# Nanobody interface with a YtkA-like domain

The target is a YtkA-like domain-containing protein from Rhodobacterales.

Target sequence: MKTLATLLSMLCANLWATTALACQSEAEAKPLISTSPGEVSGVAILEPIPLSQPFGLQLLFCGKDATTIKEIKVGAVMPAHQHGMNYTPVVDALGDGRFAVSGMVFHMPGLWAVQIAATGRAMPMYFTLEVHAR

Starting nanobody: EVQLVESGGGLVQAGGSLRLSCAASGSISDYNVMRWYRQAPGKQRELVASIFGRRLTAYVDSVKGRFTISRDNAENTLYLQMNSLKPEDTAVYYCWDYDYRRGGVEYWGQGTQVTVSS

Predicted complex (target, then binder):
Amino acid sequence: MKTLATLLSMLCANLWATTALACQSEAEAKPLISTSPGEVSGVAILEPIPLSQPFGLQLLFCGKDATTIKEIKVGAVMPAHQHGMNYTPVVDALGDGRFAVSGMVFHMPGLWAVQIAATGRAMPMYFTLEVHAR
Amino acid sequence: EVQLVESGGGLVQAGGSLRLSCAASGSISDYNVMRWYRQAPGKQRELVASIFGRRLTAYVDSVKGRFTISRDNAENTLYLQMNSLKPEDTAVYYCWDYDYRRGGVEYWGQGTQVTVSS
């Protein structure tokens, strides 16, 4: 029956979403959007975003190969304005797929796309998170 | 739909340099992940370099410090600057494009030959 096949497909999609939420048992965690093929998922926990002042975020990566990540690079762009953050944030590994990012600075209000590169033994993985700076 | 056309390949002596270009027929933005792959005769296609946004780059160890990936979104073009070329860099080089907003479709170019002689 076509309806039974549709229900099974929806259950499989919900399993992916549930896995991402389980990676994020912490309050105020926001899921990262994967922008490359891969088996790793992640979430971000952001501090408040003050204009033109430093803020930070934590990244938590989950999934089968999350522990193979050795290096994180973080940047940000404003898609509507074709420019980005002028400073390179500092990233510290905290262990168990968790990373602390500091020195983020958004100098204009509006939509920012935070961009994340995760590299290690596997193929490079990329993620984004869209946030608004007020 | 995106079409990718590589250029800039050729024959070069070891120690030389080449710059590859990949022209895209569609718009490229900071949302795209783009890569260079290469395939030597009798071998599997392998990653060479990857870029997300303007500067989130990654390289395989064998090319770090010698190759530089870059992109120009206004020109819809991806580049690979290859310096200090070695005979083991001989391969067909392929451009790859991926935009997660378009359902994650992968686009491939047809390749450009790079040959490095001793």

All structures and outcomes here are computed predictions that have not been checked by experiment.

## The loops facing target T35, Q115 and Y126

The first candidate has two mutations, F to M at position 52 and Y to W at position 100 (numbered sequentially along the chain). In CDR2, F52 packs against target T35, Q115 and Y126; in CDR3, Y100 covers target I33, T35 and T128. Against the starting design, the pair likely wins on binding. Both new residues keep the same partners, while binder R54 loses target Q82 and H83. Flexible methionine or broader tryptophan may fit more closely, but the contacts do not say which. Both carry forward in the running best.

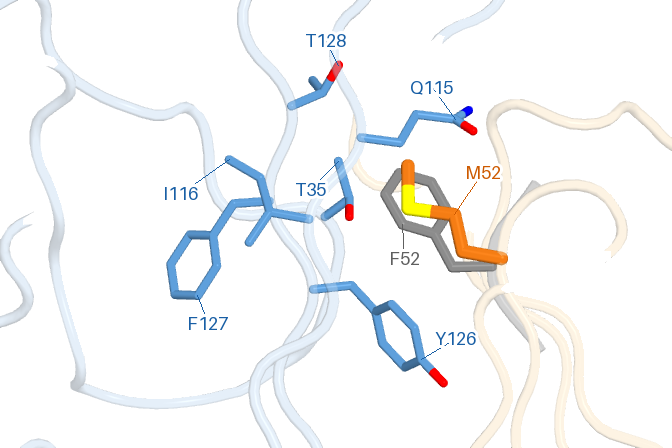
F to M at binder position 52, with the old side chain gray, the new one orange, and target residues including T35, Q115 and Y126 blue. In every panel, a dashed line is a polar contact in that particular model; the text follows the consensus of the predictions, so the two can differ.

D to T at position 30 alters a CDR1 residue with a backbone hydrogen bond to target Q115. Swapped into the running best, it is predicted to leave binding about the same. T30 only grazes target Q82, suggesting that the bond and the negative charge matter little here. D30 stays.

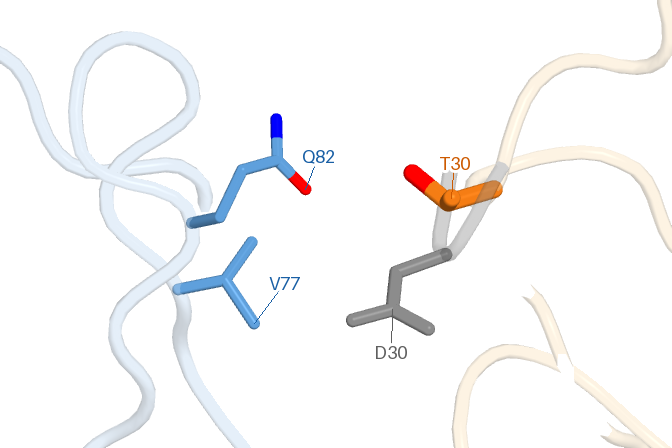
D to T at position 30, near target V77 and Q82.

V to T at position 33 comes with S to Y at position 50. V33 in CDR1 rests on target T35 and Y126, and S50 in CDR2 sits against Y126 and hydrogen-bonds to it. The pair is predicted to make a far poorer binder. No reliable pose emerges. Tyrosine may be too bulky, or threonine too polar for valine's place.

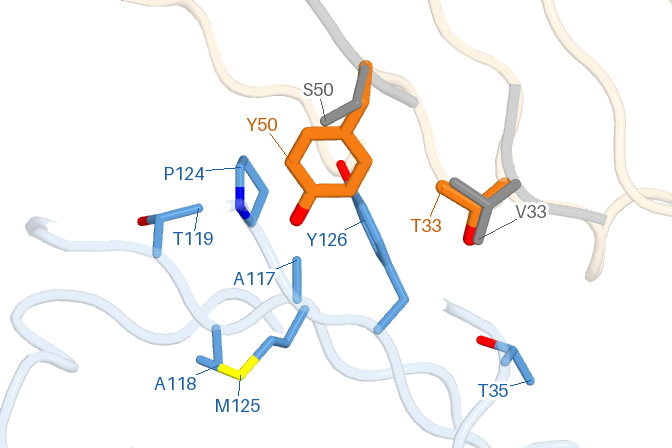
S to Y at position 50 and V to T at position 33, overlaid on the earlier pose near target T35 and Y126.

V to A at position 33 is paired with M to F at position 52. Both old residues touch target T35 and Y126, and M52 also meets target Q115. Against the running best, this candidate likely loses heavily on binding. Both positions lose T35, F52 picks up target I116 and F127, and binder L56 loses its backbone hydrogen bond to Y126. A smaller side chain beside a rigid ring may shift the whole cluster.

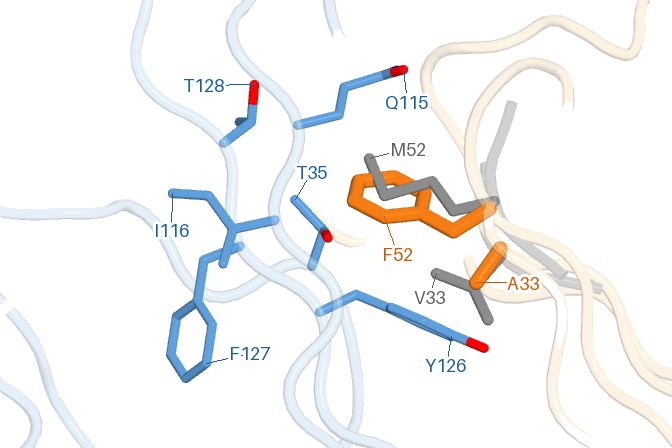
M to F at position 52 and V to A at position 33, near target T35, Q115 and Y126.

L to V at position 56 accompanies Y to H at position 98. L56 in CDR2 lies across target K73, V74, Q115 and I116, with a backbone hydrogen bond to Y126; Y98 in CDR3 covers target T35, S36 and P37. Swapped into the running best, these mutations severely impair predicted binding. The complex cannot be modelled with confidence. Valine may lack leucine's reach, and histidine offers the proline a smaller, more polar ring.

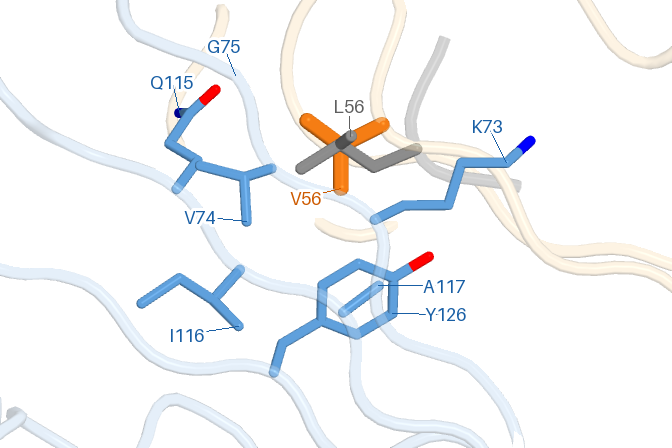
L to V at position 56, near target K73, V74, Q115 and I116.

I to Y at position 51 and L to H at position 56 both fall in CDR2. I51 only brushes target Y126, whereas L56 spans the target strands carrying K73 and Q115. The result is expected to be a much poorer binder. Its placement is uncertain. Histidine may suit leucine's nonpolar packing badly, or tyrosine may distort the base of the loop.

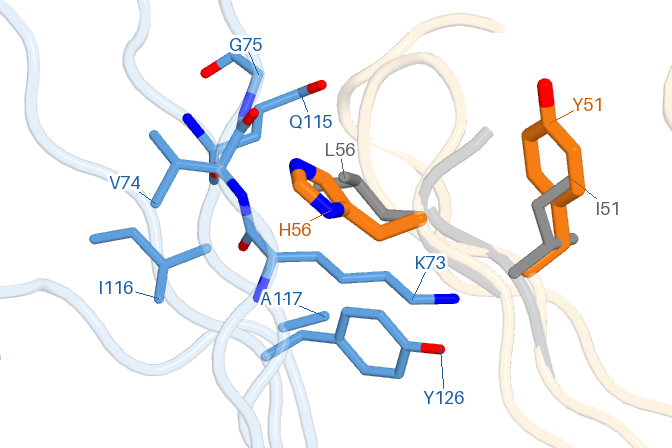
L to H at position 56 and I to Y at position 51, overlaid on the earlier pose near target K73, Q115 and Y126.

S to F at position 50 and Y to N at position 98 replace the serine bonded to target Y126 and the ring over target T35, S36 and P37. Against the running best, the pair likely loses on binding by a wide margin. There is no dependable pose to inspect. Phenylalanine adds bulk and removes a hydroxyl, while asparagine gives up an aromatic face; either could be responsible.

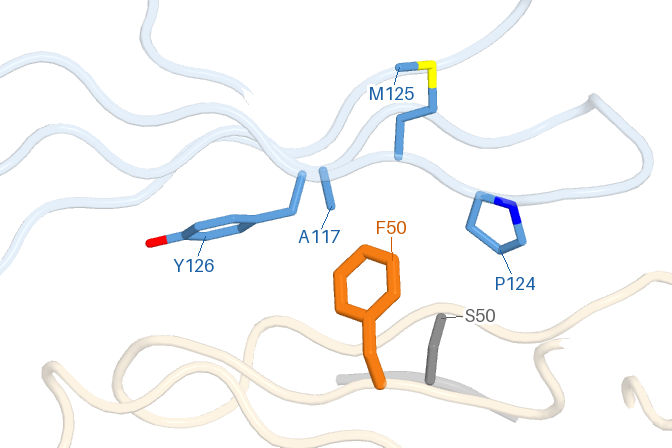
S to F at position 50, near target A117, P124 and Y126.

R to Y at position 35 is combined with M to H at position 52. Binder R35, in CDR1, leans on target M123 and hydrogen-bonds to the backbone of P124; M52 touches target T35, Q115 and Y126. Together the changes sharply weaken modelled binding. Y35 merely skims target S36, P37 and Y126, and H52 loses target T35. Tyrosine probably cannot copy arginine's flexible reach, and histidine may pack less well than methionine.

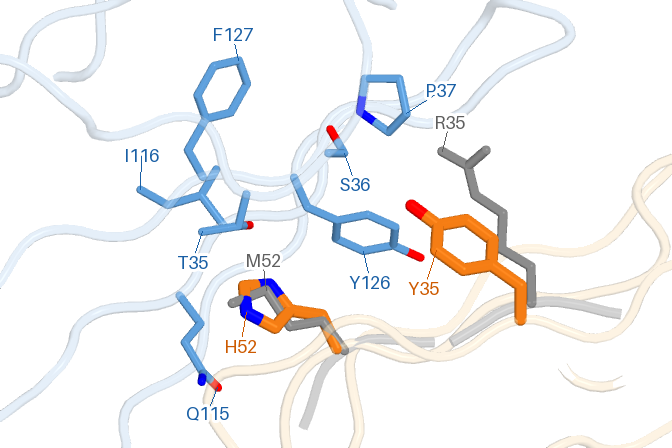
M to H at position 52 and R to Y at position 35, near target T35, P37, Q115 and Y126.

## The edge near target P79 and Q82

Y to S at position 31 removes a CDR1 ring that lies on target V77 and P79. Against the running best, it is predicted to give a better binder. S31 makes only glancing contact with target T35 and Q115, and binder framework residue Y37 takes over from R35 against target M123. The contacts do not readily explain the gain, though a small residue may let the loop settle more easily. S31 joins the running best.

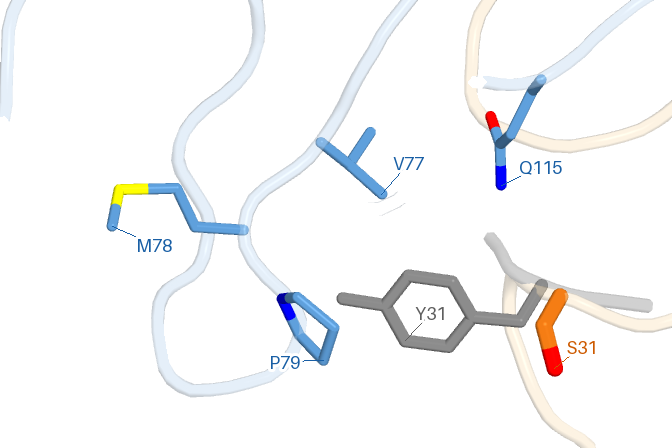
Y to S at position 31, near target V77, P79 and Q115.

R to Y at position 54 changes a CDR2 residue that, in this running best, hydrogen-bonds to the backbone of target Q82. It likely ties on binding. Y54 finds no consistent partner, and target M123 passes from binder Y37 back to R35. The arginine's bond appears dispensable, but the mutation is not carried into the next candidate.

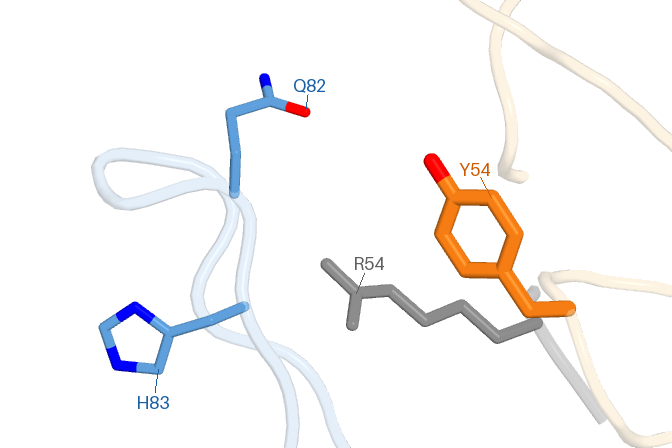
R to Y at position 54, near target Q82 and H83.

## CDR2 and CDR1 beside target Q115

M to L at position 52 changes the side chain nestled among target T35, Q115 and Y126. Swapped into the running best, it impairs predicted binding. L52 keeps Q115 and Y126 but loses T35. Elsewhere, binder R55 gains a hydrogen bond to target T88, binder R101 gains a salt bridge to target E130, and R35 replaces Y37 on target M123. These evidently do not compensate, suggesting that methionine's unbranched reach toward T35 matters.

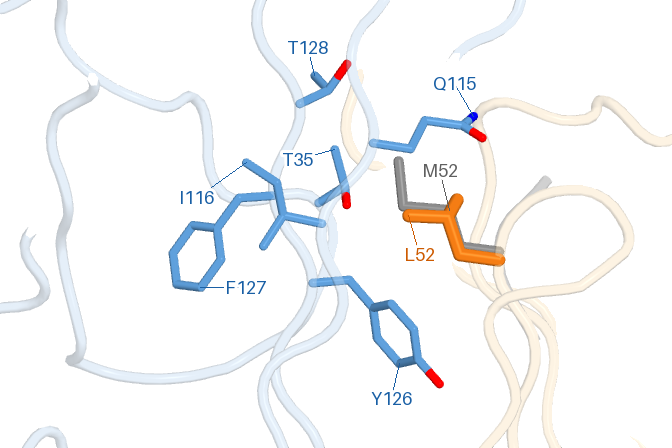
M to L at position 52, near target T35, Q115 and Y126.

G to I at position 53 adds a side chain where CDR2 scarcely meets target Q115. It is predicted to leave the nanobody a far poorer binder. No convincing pose is found. Glycine may permit a tight turn or close approach that isoleucine prevents.

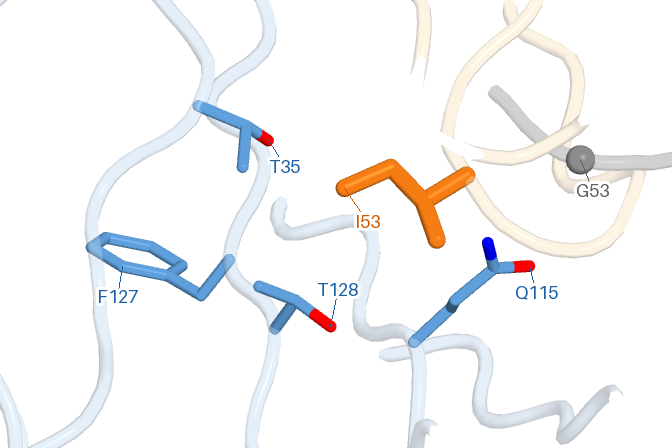
G to I at position 53, overlaid on the earlier pose near target Q115, F127 and T128.

M to I at position 52 again replaces the residue touching target T35, Q115 and Y126. Against the running best, it likely loses badly on binding. The binding arrangement is unresolved. Isoleucine branches next to the backbone, so its larger penalty relative to leucine suggests that shape matters here beyond hydrophobicity.

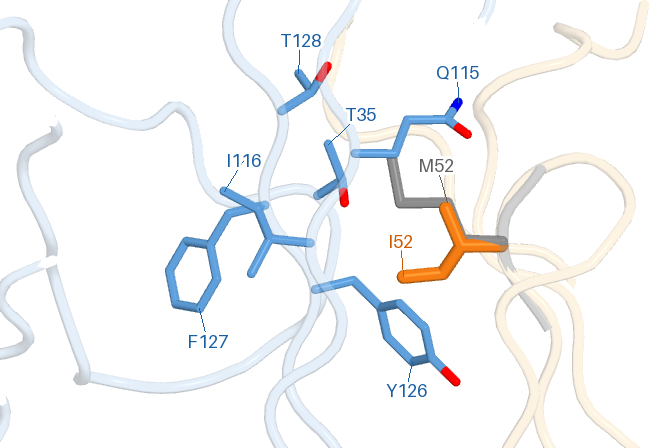
M to I at position 52, overlaid on the earlier pose near target T35, Q115 and Y126.

S to T at position 31 comes with G to Y at position 53. Both old residues lightly touch target Q115, and S31 also grazes target T35. Swapped into the running best, the pair greatly impairs computed binding. The nanobody has no trustworthy placement. Losing glycine is a plausible cause, given the isoleucine result at 53, but threonine's share is unknown.

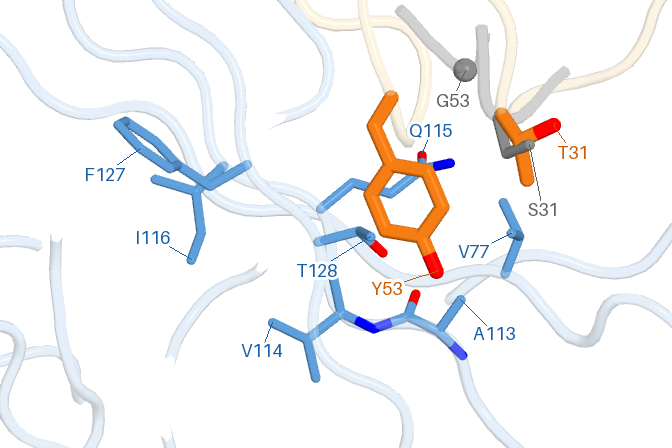
G to Y at position 53 and S to T at position 31, overlaid on the earlier pose near target V77, Q115 and F127.

D to T at position 30 is combined with R to Y at position 54. D30 now only brushes target Q115, while R54 bonds to the backbone of target Q82. Against the running best, the pair is predicted to make a better binder. T30 forms a backbone hydrogen bond to Q115, Y54 skims Q82, and binder Y37 leaves target M123. Each mutation tied alone, although T30 was tried with Y31 still present, so its benefit may depend on S31, Y54 or both. Both mutations are kept.

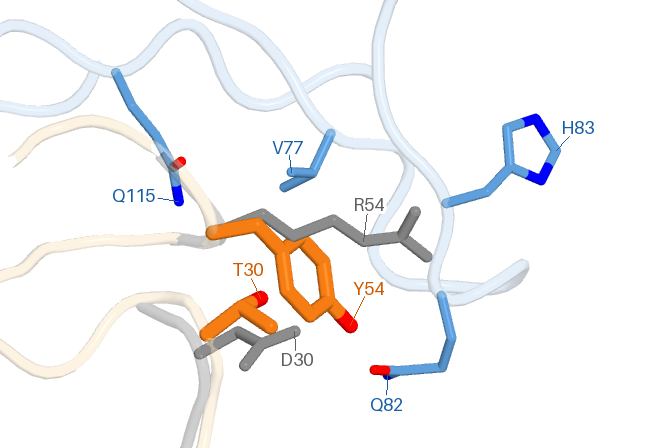
D to T at position 30 and R to Y at position 54, near target V77, Q82 and Q115.

## The whole interface

The best design overall carries T30, S31, M52, Y54 and W100. It is predicted to bind far better than the starting nanobody, and its interface is modelled with confidence.

Final sequence: EVQLVESGGGLVQAGGSLRLSCAASGSISTSNVMRWYRQAPGKQRELVASIMGYRLTAYVDSVKGRFTISRDNAENTLYLQMNSLKPEDTAVYYCWDYDWRRGGVEYWGQGTQVTVSS

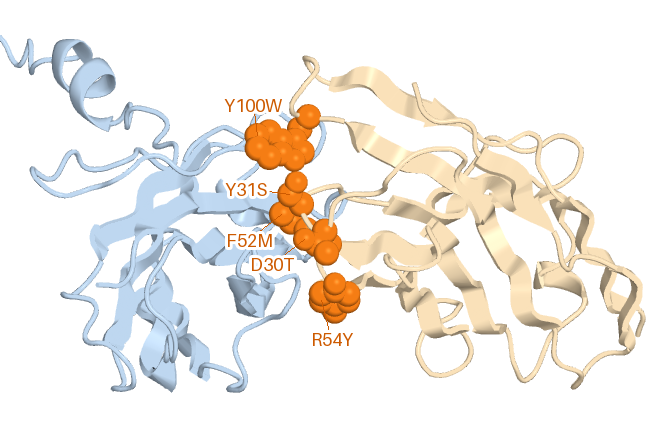
The final complex, with the target pale blue, the binder pale orange and side chains that differ from the start as orange spheres.

The predictions favor a closely fitted cluster around target Y126: nonpolar V33, small hydrogen-bonding S50, flexible M52, and L56 reaching across the neighboring strands. Backbone hydrogen bonds tie binder L56 to target Y126 and binder T57 to target K73. In CDR3, aromatic W96, Y98 and W100 together cover target I33, T35, S36, P37 and T128, and R101 pairs with target E130. Binder R35, L47 and A58 cover the patch formed by target M123 and P124.

At the edge, the predictions prefer serine to tyrosine at binder position 31, and favor T30 alongside S31 and Y54. They argue against branched side chains at 52 and bulk in place of G53. Aromatic rings at 50 and the replacements tried for V33, R35, I51, L56 and Y98 also look unfavorable, though that evidence comes only from paired mutations.